# Fitting a minibinder to a DUF3224 protein

A proline sits on one strand of our target, a DUF3224 domain-containing protein from Actinomycetes, and the starting binder gathers its N-terminal loop and first helix around that ring. The binder has 63 residues and three helices.

Target sequence: MTDVMASGRFDIDIAPADALLAGTGRFDFTKRWTGGIEGTSAGVMLSAGDPASGTAGYVAIEVFEGSIDGRTGTIAFQQLGSMADGAEALRYEVIPGSGTGDLTTVTGELVLDAAHGDHTVMVRLRLT

Starting binder: RRLTAKELADAVGIAFRQGLFPNREDAVDRYIRRQFRDYSPEELEAMIAAVEAEIERRERRRR

Predicted starting complex, target first:
């Protein structure tokens, strides 16, 4: 078993969309990734609470197409986030079993590192 | 379809929390100009003003 670390940057386009459930928000997004994670992804986020004021929670499903550390295919990520004044948490991880092509064995978590205002994401890869 | 100031204020909050902007004070301006760059300057200014007013209104109601 080999753990491989890849890093990449993304920028994101994110916009409101019609809610699926009363009392919740929906946001559709795309990302363009460069670096050791290279390609595009698209996803949907569902929220509740008050994102504008910073007290809210959200979940997201995101499908990536491209390469991670030279492995090409598709794979999905999931997010579970919460925010409140002074406290934020995010789980951002590969959805097990979602890979295709050379990404079928990839697992791990994405760590968002916004040092210097840039998005730097680390993905841990497991080879089987 | 037409997006409301409420929906856009929430989107700014999400974008900021996703780390897209390094600070909050210009997040509305940066979000709107980035997401709606094909709109006229007048339309962009109106959108920014409406979203900022919505955020200020929510801040007043939290008390």
């Amino acid at each position: 078993m080999t753990d491989v670390m890849a890093s990449g940057r993304f920028d994101i386009d994110i916009a409101p969309a019609d809610a699926l459930l009363a009392g919740t928000g929906r946001f559709d997004f795309t990302k363009r990734w460069t670096g050791g994670i290279e390609g595009t992804s698209a996803g949907v986020m569902l929220s509740a609470g008050d994102p504008a004021s910073g007290t809210a929670g959200y979940v997201a499903i995101e499908v990536f197409e491209g390469s991670i550390d030279g492995r090409t295919g598709t794979i999905a990520f999931q997010q579970l986030g919460s925010m409140a004044d002074g406290a934020e948490a995010l789980r951002y991880e590969v959805i097990p079993g979602s890979g295709t092509g050379d990404l079928t064995t990839v697992t791990g978590e994405l760590v968002l590192d916004a040092a210097h205002g840039d998005h730097t994401v680390m993905v841990r890869l497991r080879l089987t | 379809r037409r997006l409301t100031a409420k929906e856009l204020a929430d989107a700014v909050g999400i974008a900021f929390r996703q780390g897209l902007f390094p600070n909050r004070e210009d997040a509305v301006d940066r979000y709107i100009r980035r997401q709606f760059r094909d709109y006229s300057p007048e339309e962009l200014e109106a959108m920014i003003a409406a979203v900022e007013a919505e955020i200020e209104r929510r801040e007043r109601r939290r008390r």

The proline is the target's P16. From there, the binder's first helix runs across the target's F27, M45 and P51 toward Y58, while its third helix lies near the target's D50 and A52.

Every structure and binding effect here comes from computation, and none from experiment. Each design is made from the best one so far, the baseline, and compared with it. Positions being changed always belong to the binder.

## 1. Positions 7 and 34

Would E to R at position 7, together with R to A at position 34, make the binder better? In the first helix, E7 rests against the target's P16. In the second, R34 forms a salt bridge with the target's D11 and a hydrogen bond to the backbone of its I12.

Probably not; predicted binding is worse, and the baseline stays. The model cannot place this binder with confidence, so there are no new contacts to read. Alanine cannot make the arginine's polar bonds, but the charge reversal at position 7 could also be responsible.

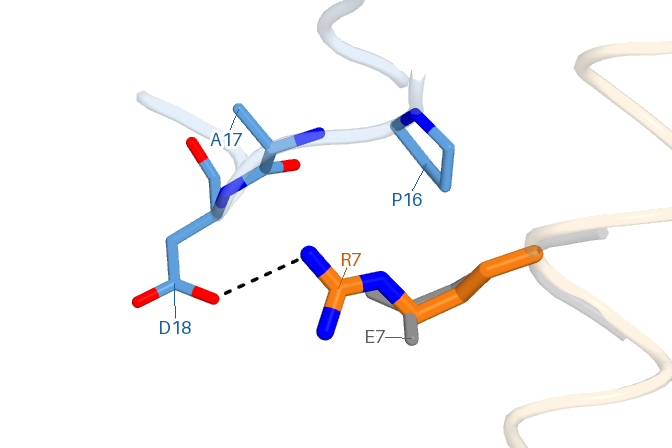
E to R at position 7, with the old side chain in gray, the new one in orange, and the target's P16, A17 and D18 in blue. Dashes in these pictures mark polar contacts in a single prediction; the description keeps to bonds found in a majority of the models.

## 2. Positions 8 and 10

Does L to F at position 8, with D to W at position 10, weaken binding? Both are in the first helix. L8 touches the target's P16, while D10 lies against the target's F27 and P51, close to the like charge of its D50.

Yes, the prediction says it does, and neither change is kept. Again, no reliable bound structure emerges. Two larger aromatic side chains may be more than this face of the helix can accommodate.

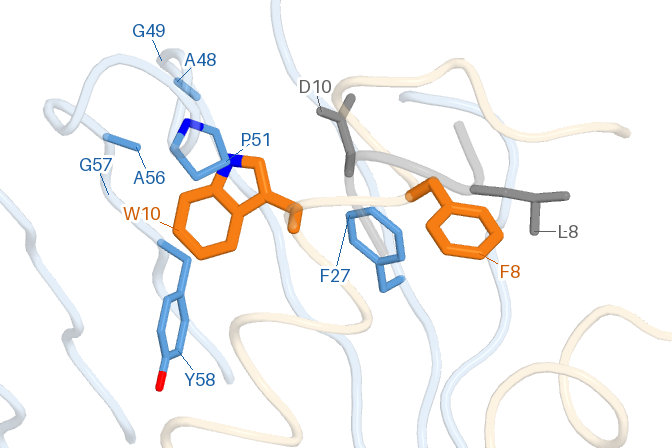
D to W at position 10 and L to F at position 8, shown with target residues including F27, P51 and Y58.

## 3. Positions 13 and 59

Is binding better after G to A at position 13 and E to L at position 59, or not? G13, in the first helix, only grazes the target's P51 and A52. E59, in the third, has no consistent contact with the target.

Better, by the prediction, and this becomes the baseline. A13 now packs against the target's P51, and L59 against its S53. The binder's D10 gains a hydrogen bond to the backbone of the target's A52, and the binder's Q18 reaches the target's I12 and M45.

Alanine favors a helix more than glycine does, and both changes add nonpolar surface beside the target. Either could account for the gain.

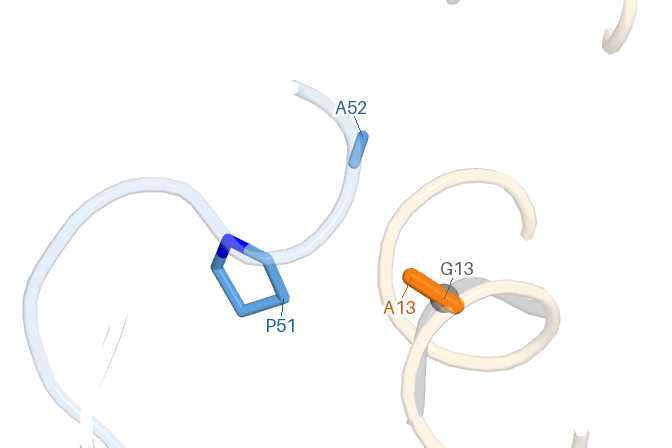
G to A at position 13, beside the target's P51 and A52.

## 4. Position 58

The binder's R58, in the third helix, makes a salt bridge with the target's D50 and leans on its A52. Suppose a colleague thinks R to A at position 58 gives a poorer binder. Is that true?

No, it is predicted to bind more strongly, and the alanine joins the baseline. A58 sits against the target's A52 and S53, and the binder's K6 picks up a salt bridge to D50. A small side chain probably lets the third helix settle against this part of the target, which may be worth more than the arginine's charge.

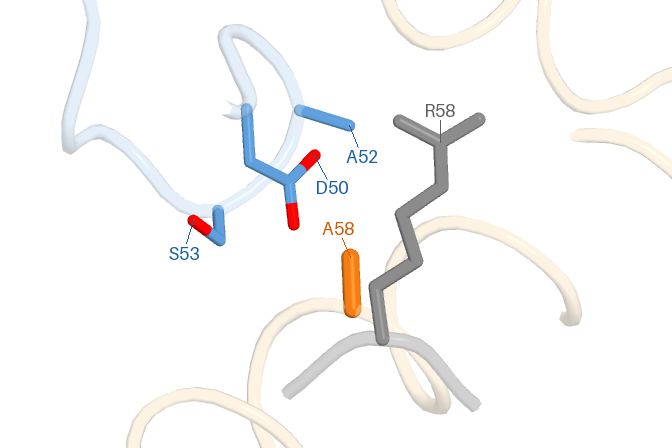
R to A at position 58, with the target's D50, A52 and S53.

## 5. Positions 3 and 17

Would L to Y at position 3, plus R to H at position 17, improve the binder? L3, in the opening loop, touches the target's P16. R17, in the first helix, rests on the target's M83 and forms a salt bridge with its E88.

Probably, yes; modelled binding improves, and both changes enter the baseline. Y3 keeps the contact with P16, and the binder's R1 now touches the target's A17. H17 packs among the target's Y58, M83 and E88, with hydrogen bonds to Y58 and to the backbone of S82 and A89.

Histidine's compact ring can both pack and hydrogen-bond, which seems to suit this partly polar pocket. The tyrosine arrives with it, though, so the credit cannot be divided.

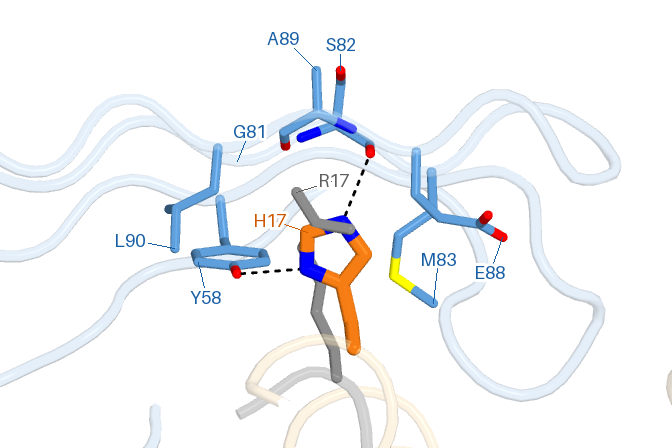
R to H at position 17, among target residues including Y58, S82, M83, E88 and A89.

## 6. Positions 10 and 17

Do D to E at position 10 and H to M at position 17 weaken binding? D10 touches the target's F27 and P51 and hydrogen-bonds to the backbone of its A52. H17 packs and hydrogen-bonds in the pocket by the target's Y58.

Yes, predicted binding is far worse, and the baseline stands. E10 keeps the packing and remains near the target's D50, but loses the backbone bond. M17 lies against the target's Y58, G81, M83 and E88 with none of histidine's hydrogen bonds, and the binder's I14 comes away from the target's P51. Losing polar anchors at both ends of this stretch is a plausible cause.

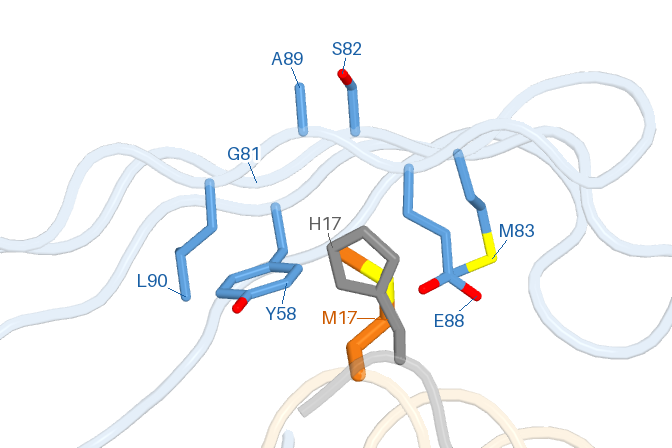
H to M at position 17, with target residues including Y58, G81, M83 and E88.

## 7. Position 58

The binder's A58 nestles against the target's A52 and S53. Is binding better after A to F at position 58, or not?

Not better. It is computed to be worse, so alanine stays. F58 merely brushes the target's D50, the contacts with A52 and S53 are gone, and the binder's R61 loses a salt bridge to D50. Alanine outperforms both arginine and phenylalanine here, which suggests there is little room.

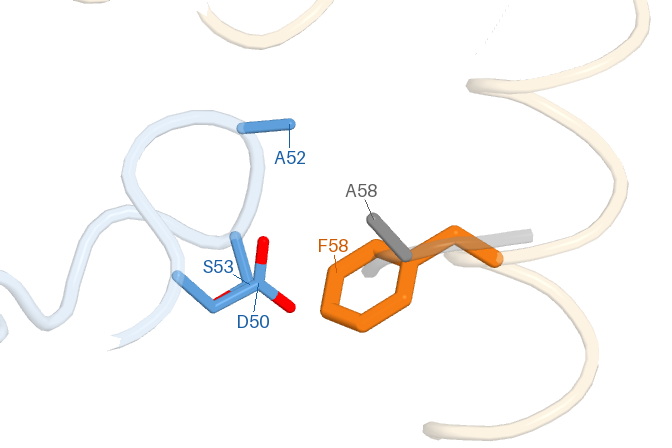
A to F at position 58, near the target's D50, A52 and S53.

## 8. Position 6

K6, in the binder's first helix, forms a salt bridge with the target's D50. Would our colleague be right to expect poorer binding from K to E at position 6?

No, predicted binding is comparable, and the baseline keeps its lysine. E6 makes no lasting contact with the target. The bridge seems to contribute little, perhaps because it is exposed to water or because the binder's R61 also pairs with D50.

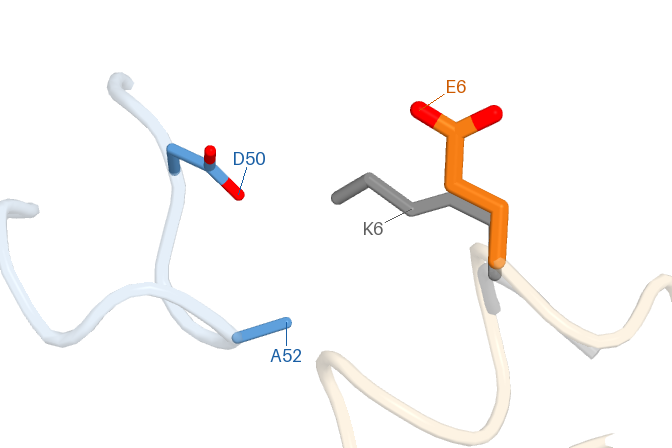
K to E at position 6, with the target's D50 and A52.

## 9. Position 3

Y3, in the binder's opening loop, lies against the target's P16. Would Y to H at position 3 make a better binder?

Probably not; the prediction looks unchanged, and tyrosine stays. H3 also packs on P16, although the binder's R1 no longer touches the target's A17. Flat rings often pair well with proline, and the smaller one appears to be enough.

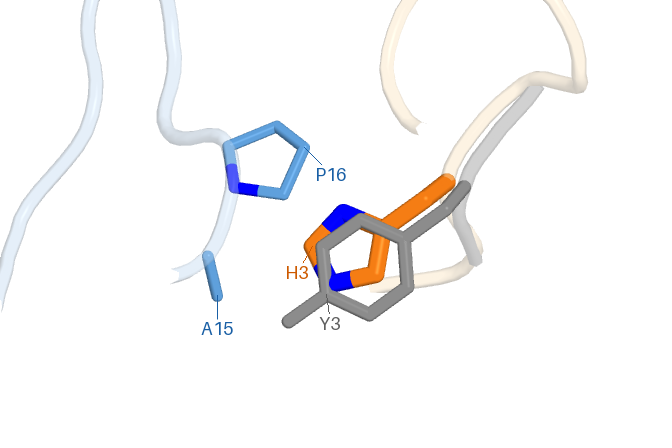
Y to H at position 3, beside the target's A15 and P16.

## 10. Position 3

Does Y to W at position 3, replacing that same tyrosine on the target's P16, weaken binding?

Yes, in the model it does, and the change is dropped. W3 touches both P16 and A17 on the target. Meanwhile the binder's R1, L20 and F21 lose their respective contacts with the target's A17, V121 and H119. The double ring may nudge the binder out of position, but the contacts do not settle the cause.

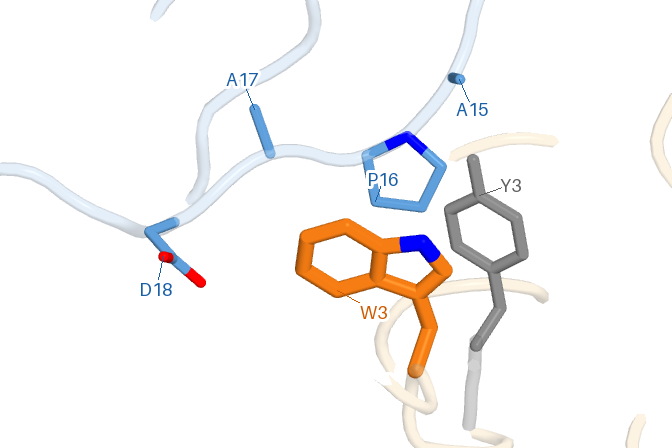
Y to W at position 3, with the target's A15, P16, A17 and D18.

## 11. Position 9

A9, in the binder's first helix, only just reaches the target's A52. Is binding better after A to I at position 9, or not?

It is predicted to be much worse, so the baseline holds. I9 does pack against A52, but the binder's A58 loses its hold on A52 and S53, and the binder's L8 leaves the target's P16. The branched side chain probably acts as a wedge, gaining a contact while displacing others.

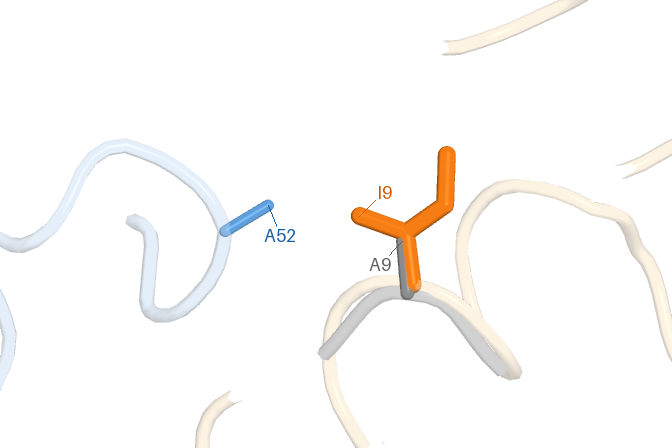
A to I at position 9, next to the target's A52.

## 12. Position 11

A11, also in the binder's first helix, touches the target's P16 and F27. Is our colleague right that A to L at position 11 gives a poorer binder?

Yes, the prediction agrees, and alanine is retained. L11 keeps both contacts and adds the target's I14 and A15, so lost contacts do not explain the result. The leucine may simply crowd a space that alanine already fills.

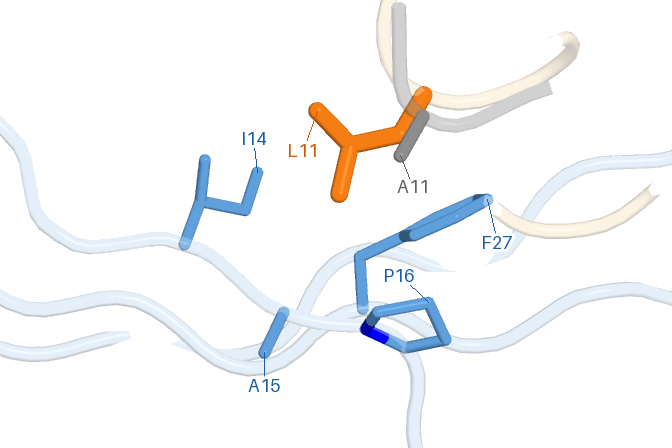
A to L at position 11, among the target's I14, A15, P16 and F27.

## 13. Positions 13 and 17

Would A to W at position 13, with H to N at position 17, help the binder? A13 rests on the target's P51. H17 packs against the target's Y58, M83 and E88 and hydrogen-bonds to Y58 and nearby backbone.

Probably not; modelled binding is worse, and neither change carries forward. W13 spreads across the target's P51, A56, Y58 and M83, while the binder's I14 loses P51. N17 retains only the hydrogen bond to Y58. The cost could come from tryptophan's bulk, from a less well filled pocket at position 17, or from both.

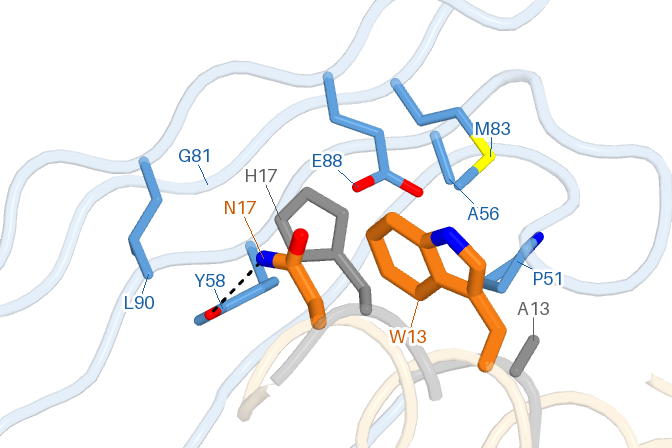
H to N at position 17 and A to W at position 13, with target residues including P51, A56, Y58 and M83.

## 14. Positions 30 and 62

Does R to M at position 30, with R to N at position 62, weaken binding? R30, in the second helix, makes glancing contact with the target's H119. R62, at the end of the third, touches the target's S53.

No, predicted binding looks unaffected, and the baseline remains. M30 packs on H119 as the binder's F21 loses that contact, which may be an even trade. N62 still touches S53, so that contact does not appear to need arginine.

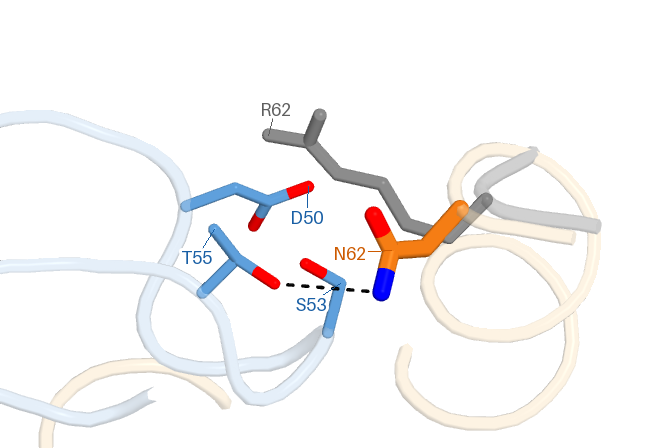
R to N at position 62, near the target's D50, S53 and T55.

## 15. Position 61

R61, in the binder's third helix, forms a salt bridge with the target's D50. Is binding better after R to Y at position 61, or not?

Not better; it is computed to be about the same, and arginine stays. Y61 finds no stable partner on the target. As at position 6, a single bridge to D50 seems dispensable, though this does not show that both could go.

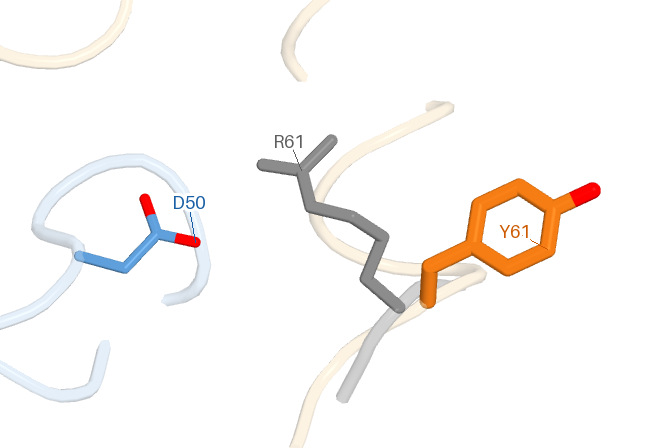
R to Y at position 61, with the target's D50.

## 16. Positions 3 and 62

The binder's Y3 touches the target's P16, and its R62 touches the target's S53. Our colleague expects poorer binding from Y to W at position 3 combined with R to Q at position 62. Does that hold up?

Yes, predicted binding is weaker, and the baseline is unchanged. W3 again reaches the target's P16 and A17, while the binder's A11 loses P16. Q62 keeps S53 and adds a hydrogen bond to the target's T55. Since the tryptophan is unfavorable alone, it is the likelier cause, and the new bond does not make up for it.

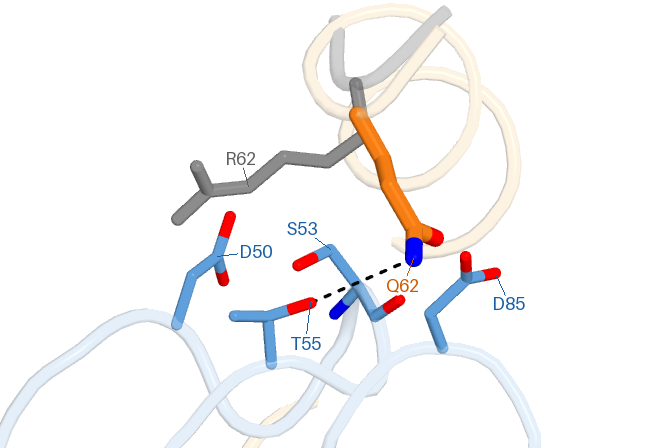
R to Q at position 62, with the target's D50, S53, T55 and D85.

## The best design

Design 5 is the best overall. It carries L to Y at position 3, G to A at 13, R to H at 17, R to A at 58 and E to L at 59. It is predicted to bind far better than the starting binder, with a confidently modelled interface.

Final binder: RRYTAKELADAVAIAFHQGLFPNREDAVDRYIRRQFRDYSPEELEAMIAAVEAEIERALRRRR

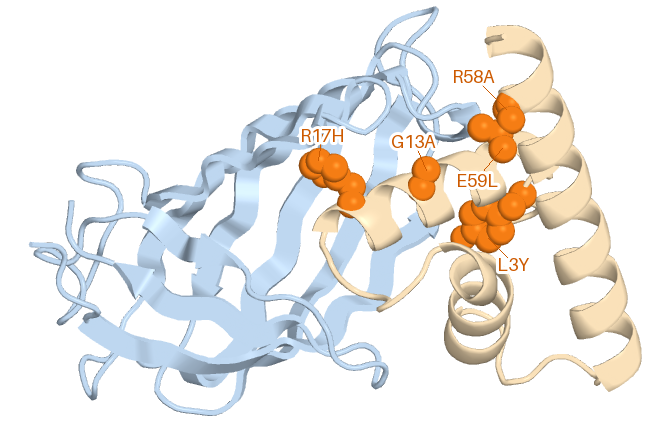
The whole final complex, with the target in pale blue, the binder in pale orange, and side chains that differ from the start as orange spheres.

## What this target wants

The predictions favor a first helix lying close against the target's P16, F27 and P51. The binder's E7, L8, D10, A11, A13 and I14 cover this surface, and its Q18 hydrogen-bonds to the target's Y58 and Q79. I14 and Q18 are never varied, so their importance rests on the modelled structure alone.

Small side chains are favored at the tight spots, with alanine at binder positions 9, 11 and 58. Position 3 accepts tyrosine or histidine against the proline. Changes made only in pairs give more tentative support to aspartate at 10, alanine at 13, leucine at 59, and a histidine at 17 that both packs and hydrogen-bonds beside the target's Y58.

The predictions are less particular about positions 30 and 62, and either salt bridge from position 6 or 61 to the target's D50 can go at little computed cost. What they chiefly disfavor is extra bulk: tryptophan at 3, isoleucine at 9, leucine at 11, and arginine or phenylalanine at 58.